Client: The target is a bacterial hydrolase, or possibly one domain of it: MWHGEWRRRGISPLAPDGLSSVGGYPGNDDKGRELQQQVDPTKLMNDFFAAIEFMQRYPQATGKVGITGFCYGGGVSNAAAVAYPELACAVPFYGRQAPTADVAKIEAPLLLHFAELDTRINEGWPAYEAALKANNKVYEAYIYPGVNHGFHNDSTPRYDKSAADLAWQRTLKWFDKYLS

The starting design is a 67-residue minibinder: EIRNAIKRLQPSPSSEGSVILLSTKYGSIVVALTPEINGLRVEVEGDESFSEEELEKIKKDLKKVLQ

The two are predicted to dock like this:
């Protein structure tokens, strides 16, 4: 459905990469100020957290809220798992791990997707995995061979259809298990 | 269900945004949040249990929280 049809209106390939797609915007004082707001990591994280809290309190909710995210959003997914122990699950894609000291706070089952060639992100994984095991946390992790950071993003040269499809199928199964 | 809600999501959740999923008594809602120069772009989709009006109300209410 969202695979590979450039001319069709539909699900692919029109996902904007918010940070990378705005890098060529015309410079003026208002646009420069907007770019600075866009790169304020504290404000951005607070907005993601406010959205999580909103969804957790939604009146018709079963109370089961899950999160997934890519790159920066992968980092948000890890941080959210620490901050919101009531989350039903979290699925970080190539995301910065939360501090190991905070792993004890995680109650959400984690499904972690890593890109083999993404050395900056992956260097934190052995310590994170050790902390998850030491605290008896529920998790699964996959390192996809031969792919780079952003392998799920079909608007970049780093996209790898095989790895992206496999990771997404695993993610949908995780959601089926913990959001049902 | 959840898979149907995700399939309706436009644009693809593969960008650097986060997708927040909510299970409800009557179906599933998917919220995609994508960083942009002006803040977060909000997309809301649901399975067939939700009307466009219900989803638009959720989107409006969420945007008020993100001010």

How does it sit?

Consultant: The structures and binding effects discussed here are all computed, not measured. The binder's second and third strands and second helix cover a helical stretch of the target that includes Leu44, Phe48, Ala51, Phe54 and Met55. Its first helix lies against target Trp168, Leu172 and Leu179, with binder Arg3 forming a salt bridge to target Asp176. Binder Gly17 makes a backbone hydrogen bond with target Phe70.

Client: With that as the baseline, what does I2E/G17S do?

Consultant: Predicted affinity is about the same. Binder position 2 loses target Leu179, and position 17 loses its backbone bond to target Phe70. The pose shifts, and neither contact appears essential.

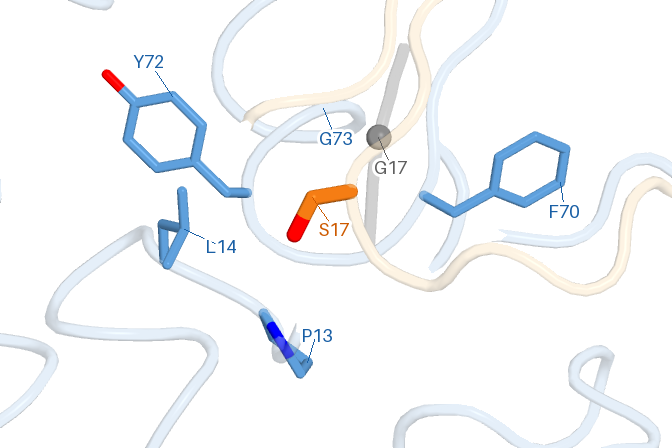
G17S beside target Phe70, Tyr72 and Gly73, with the old residue gray, the new orange and the target's blue. Dashes in these pictures mark polar contacts in a single prediction; the description keeps to bonds found in a majority of the models.

Client: And S14G?

Consultant: Predicted binding hardly changes. This first-helix position gives up its side chain and most of its contact with target His152, while binder Ser23 gains a hydrogen bond to the backbone of target Lys64.

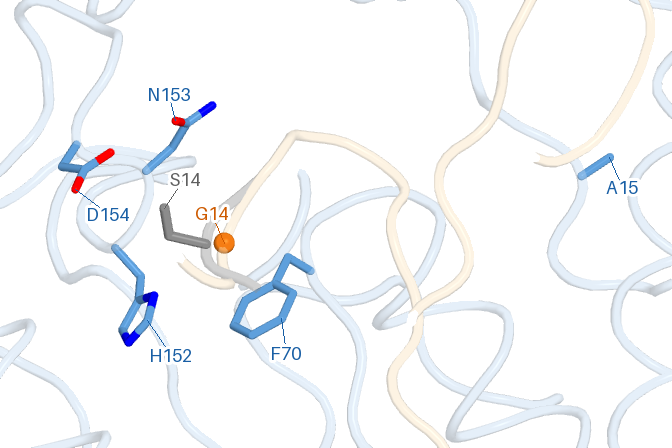
S14G near target Phe70, His152 and Asn153.

Client: What about P11H/L33N?

Consultant: That variant is a far poorer predicted binder. Binder position 11 has no steady contact either way, but Leu33 in the second strand rests on target Phe48, which asparagine only grazes in a shifted pose. A polar amide probably suits that aromatic surface badly, though the two mutations are not separated.

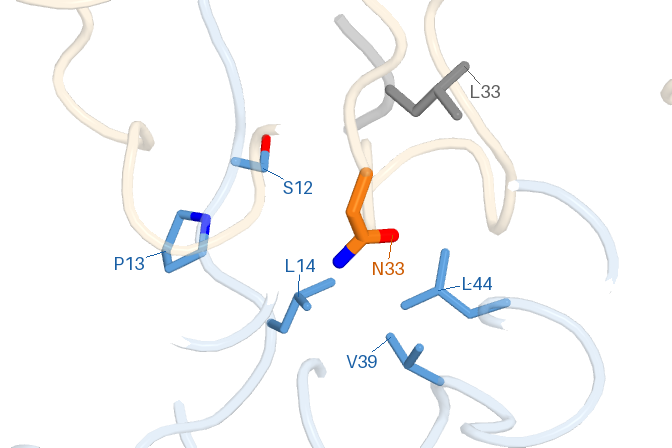
L33N near target Pro13, Leu14 and Leu44, with the old binder laid onto the new pose.

Client: How does P13K/L62K fare?

Consultant: It is predicted to weaken binding greatly. Binder position 13 loses target Trp168, and in the second helix Lys62 brings a charge against target Ala51, Phe54 and Met55. Leucine looks better suited to that nonpolar patch, but either mutation could be responsible.

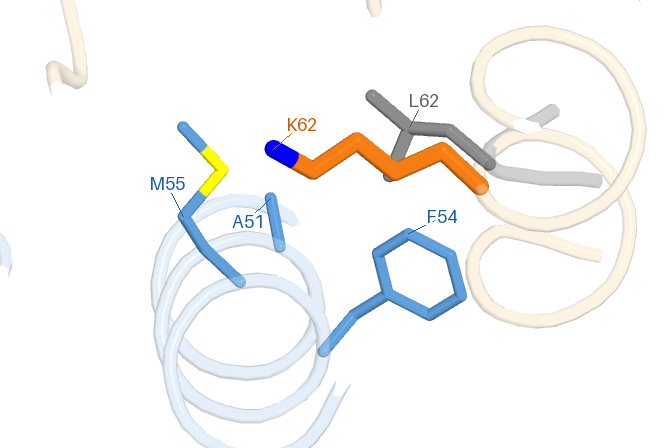
L62K beside target Ala51, Phe54 and Met55.

Client: What happens with Q10M/P11A?

Consultant: Predicted affinity stays level. Neither original residue holds a steady contact. Binder Met10 now reaches target Phe70, but the pose shifts and binder Ile2 leaves target Leu179, perhaps cancelling the gain.

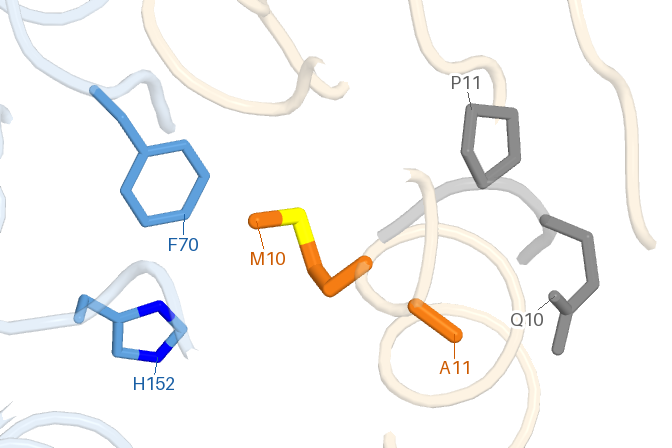
Q10M/P11A near target Phe70 and His152, with the old binder laid onto the new pose.

Client: And V19T?

Consultant: Predicted binding is weaker. In the binder's first strand, both residues only brush target Ile67 and Thr68, so the contacts don't explain it. Threonine swaps a methyl for a hydroxyl, which suggests that polarity is unwelcome here.

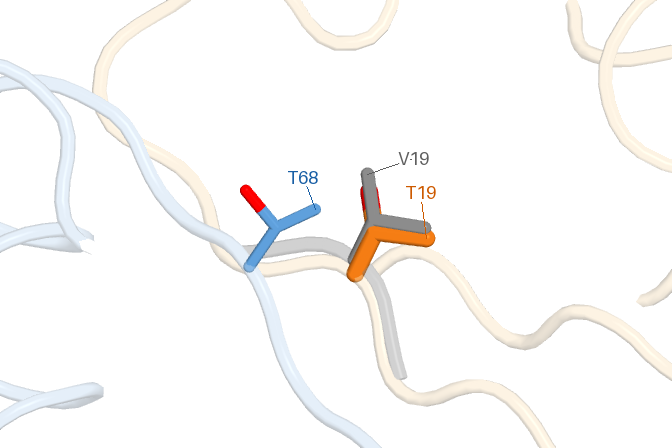
V19T beside target Thr68.

Client: What does I2V do?

Consultant: It is expected to leave affinity much as it is. The shorter side chain only skims target Leu179, while binder Ser14 gains contact with target Phe70 and a hydrogen bond to the backbone of target His152.

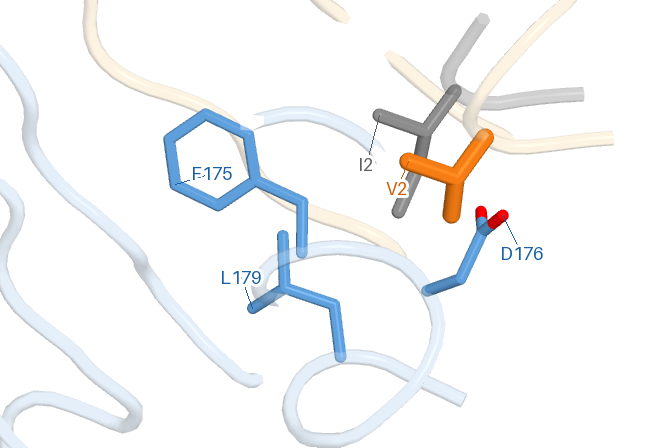
I2V near target Phe175, Asp176 and Leu179.

Client: How about I20A/L33M?

Consultant: Predicted binding is comparable to the baseline's. Binder Ala20 gains a backbone hydrogen bond with target Thr68, and Met33 keeps target Phe48 while adding Ala51, but binder Ile37 loses target Leu35. Position 33 seems to accept another hydrophobic side chain.

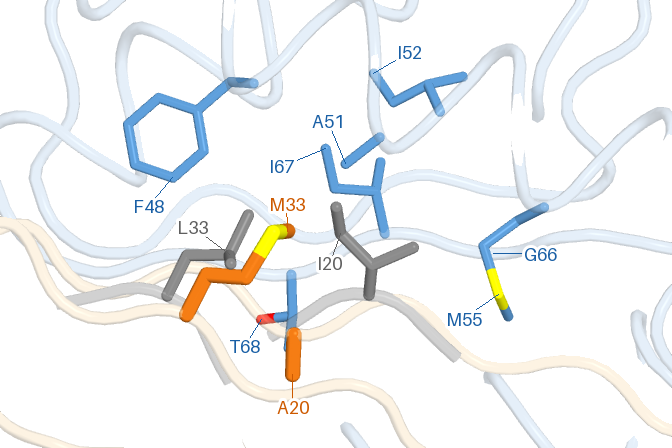
I20A/L33M among target Phe48, Ala51, Ile67 and Thr68.

Client: And R8F/T34H?

Consultant: This variant is neither a better nor a poorer predicted binder. The pose shifts, but neither position engages the target steadily before or after.

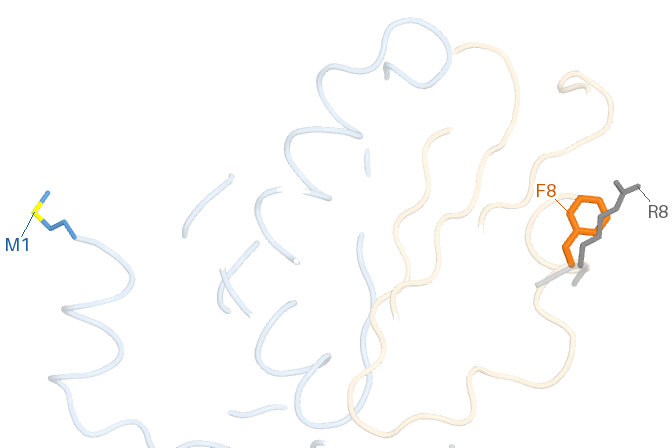
R8F near target Met1.

Client: What about L22F?

Consultant: Predicted affinity is essentially unchanged. Like leucine, the ring on the binder's first strand only grazes target Met55, Lys64 and Val65, so the extra bulk finds no firmer seat.

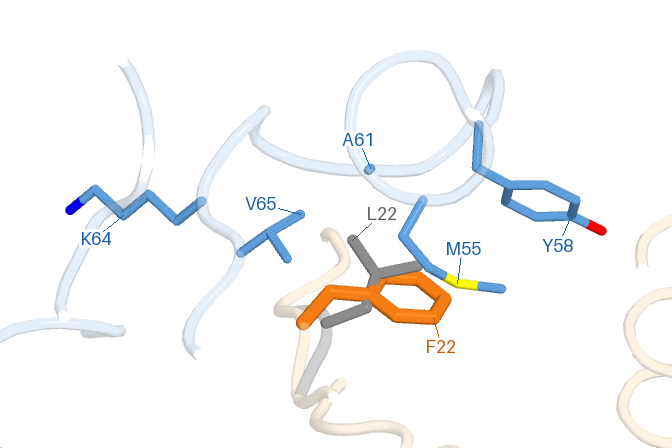
L22F near target Met55, Lys64 and Val65.

Client: How does S15K/V65A compare?

Consultant: Predicted binding holds steady. Binder loop position 15 stays at the fringe of target Phe70 and Asn153. Binder Ala65 sits more loosely on target Ala50 than valine does, but binder Leu66 picks up target Ala50 and Ala51, possibly compensating.

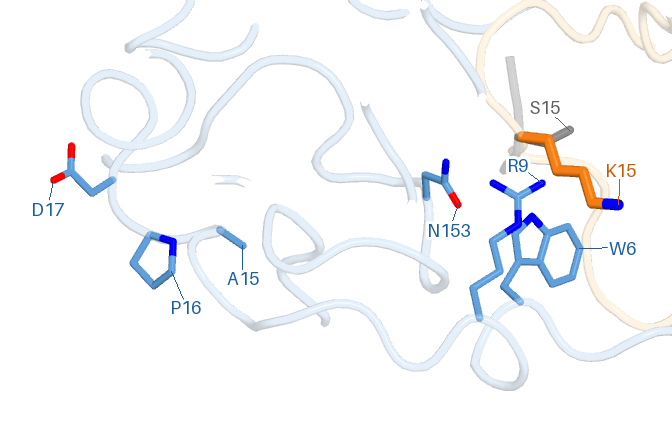
S15K near target Trp6, Arg9, Asp17 and Asn153.

Client: And S12A/E36D?

Consultant: No real change in affinity is expected. Binder position 12 still lacks a steady contact, and Asp36 gains only a glancing one with target Leu35 and Val39.

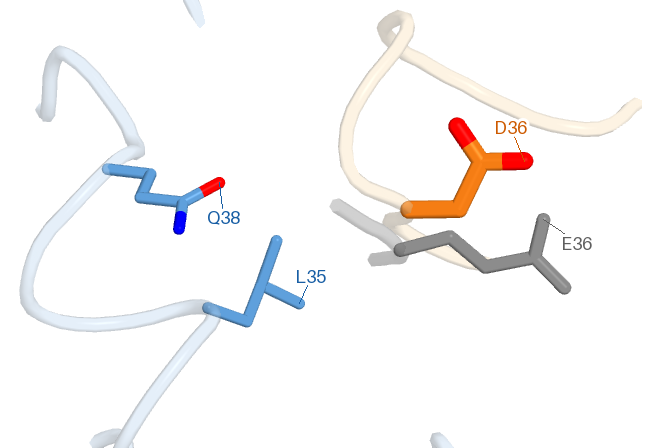
E36D near target Leu35 and Gln38.

Client: What does V19L do?

Consultant: It is predicted to strengthen binding. Where valine only brushes the target's strand, Leu19 lies against target Thr68 and shares a backbone hydrogen bond with it. The pose shifts: binder Ser15 meets target Asn153, binder Ser18 meets target Ile67, and binder Glu16 bonds backbone to backbone with target Gly73, although some contacts with target Trp168, Leu35 and Leu44 go. The longer nonpolar side chain may help the two strands pair. This variant becomes the baseline.

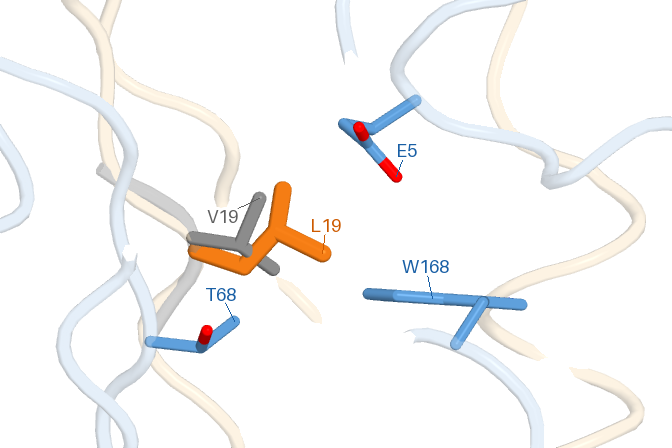
V19L among target Glu5, Thr68 and Trp168.

Client: On that baseline, what about Q10L?

Consultant: Predicted affinity is similar. Neither glutamine nor leucine at this first-helix position keeps steady contact with the target.

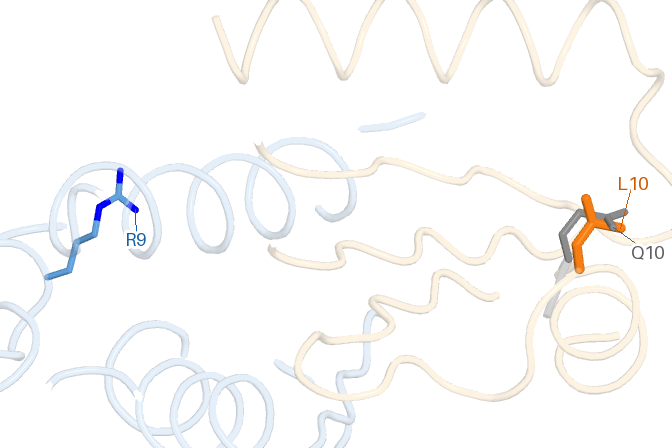
Q10L near target Arg9.

Client: And S15E?

Consultant: It makes little difference to predicted binding. Glutamate rests against target Asn153 as serine does, and binder Ile37 regains target Leu35 without evident benefit.

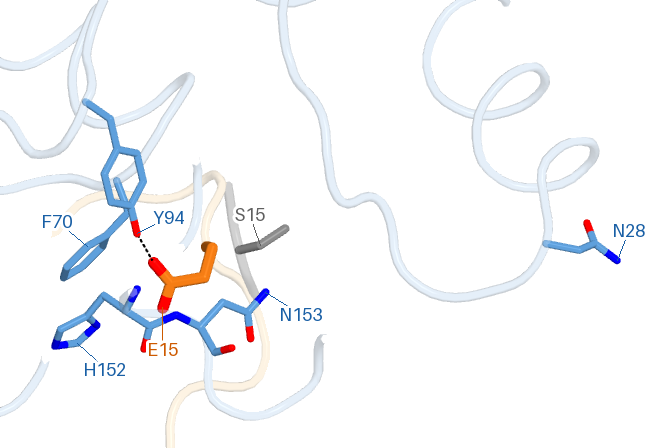
S15E near target Phe70, His152 and Asn153.

Client: What about the combination S15E/K25E?

Consultant: It is about as good a predicted binder as the baseline. Binder Glu15 adds target Met1 and Trp2 to its Asn153 contact, while binder Glu25 has no steady partner. Extra contacts alone need not raise predicted affinity.

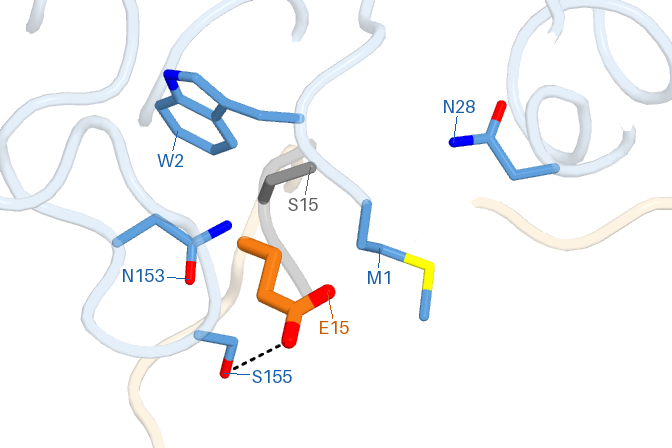
S15E near target Met1, Trp2 and Asn153.

Client: And K25E alone?

Consultant: Predicted binding is about the same. This loop position holds no steady contact with either charge, though binder Ile6 and Ile37 recover target Trp168 and Leu35, respectively. The baseline still carries only V19L.

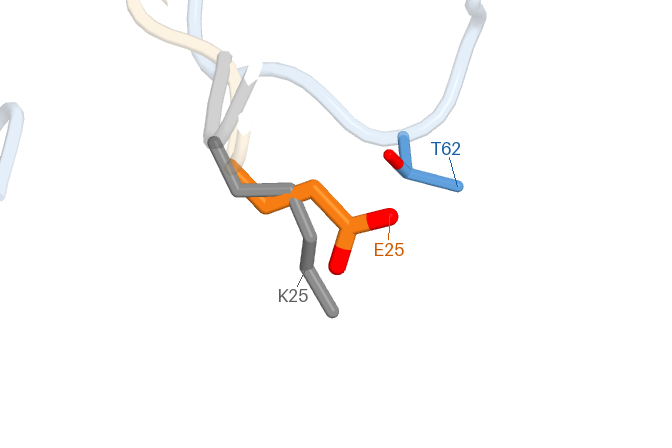
K25E near target Thr62.

Client: What does P13V/S18M do?

Consultant: It is expected to enhance affinity, and it becomes the baseline. Binder Ser18 touches target Phe48 and Ile67 and hydrogen-bonds to the backbone of target Gly73. Methionine gives up that bond but keeps both contacts and extends to target Ile52, Val76 and Ser77, apparently filling a largely hydrophobic pocket. Binder Val13 settles on target Phe70, whereas proline only skims target Asn153 and Ser155.

The pose shifts too. Binder Gln10 gains a hydrogen bond to target His152 and binder Ile6 moves from target Phe175 to Trp168, while binder Ser15 and Leu21 lose target Asn153 and Ile67, respectively. Neither mutation appears alone, so the credit cannot be divided.

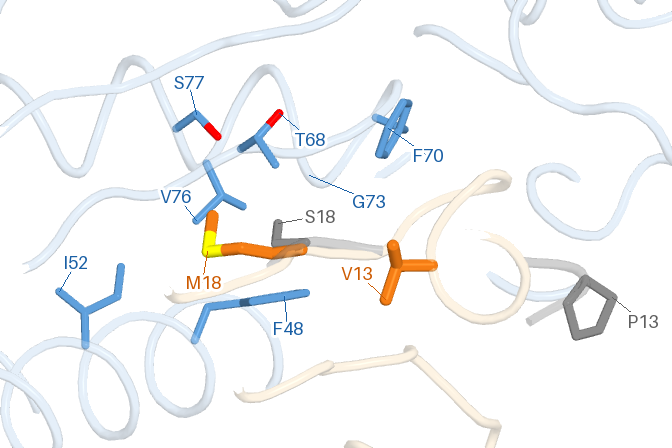
P13V/S18M among target Phe48, Ile52, Phe70, Val76 and Ser77.

Client: Which design is best overall?

Consultant: The one carrying P13V/S18M/V19L: EIRNAIKRLQPSVSSEGMLILLSTKYGSIVVALTPEINGLRVEVEGDESFSEEELEKIKKDLKKVLQ

Its predicted affinity is far higher than the starting design's, and its interface is modelled with confidence.

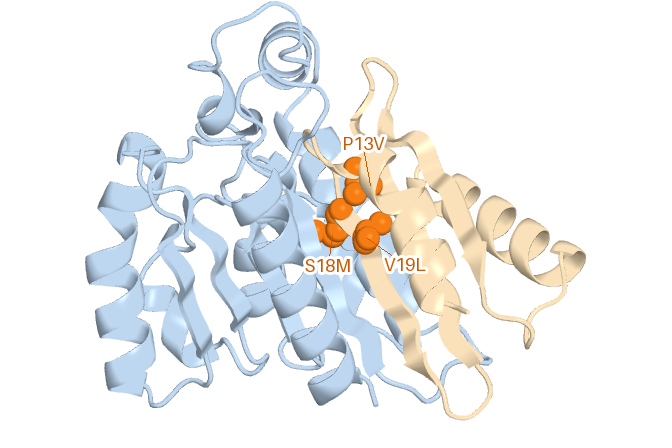
The final complex, target pale blue and binder pale orange, with the P13V/S18M/V19L side chains as orange spheres.

Client: So what does this target want from a binder?

Consultant: The predictions favor a strand paired with the target's own, with backbone hydrogen bonds from binder Gly17, Leu19, Leu21 and Ser23 to target Phe70, Thr68, Gly66 and Lys64, respectively. Leucine is preferred at binder position 19, and a long nonpolar methionine at 18 is favored together with valine at 13.

They also favor hydrophobic cover for the target helix from Leu44 to Met55, supplied by binder Ile20, Leu22, Val31, Leu33, Pro35, Leu40 and Leu62. On the binder's first helix, Ile6 lies against target Trp168, while Arg3, Gln10 and Ser14 make polar links to target Asp176, His152 and Asn153.

Mutations at loosely engaged binder positions such as 8, 12, 25, 34 and 36 offer little predicted gain. The thing to avoid appears to be polarity in the hydrophobic heart of the interface: threonine at binder position 19 and, less certainly because each comes with a second mutation, asparagine at 33 or lysine at 62.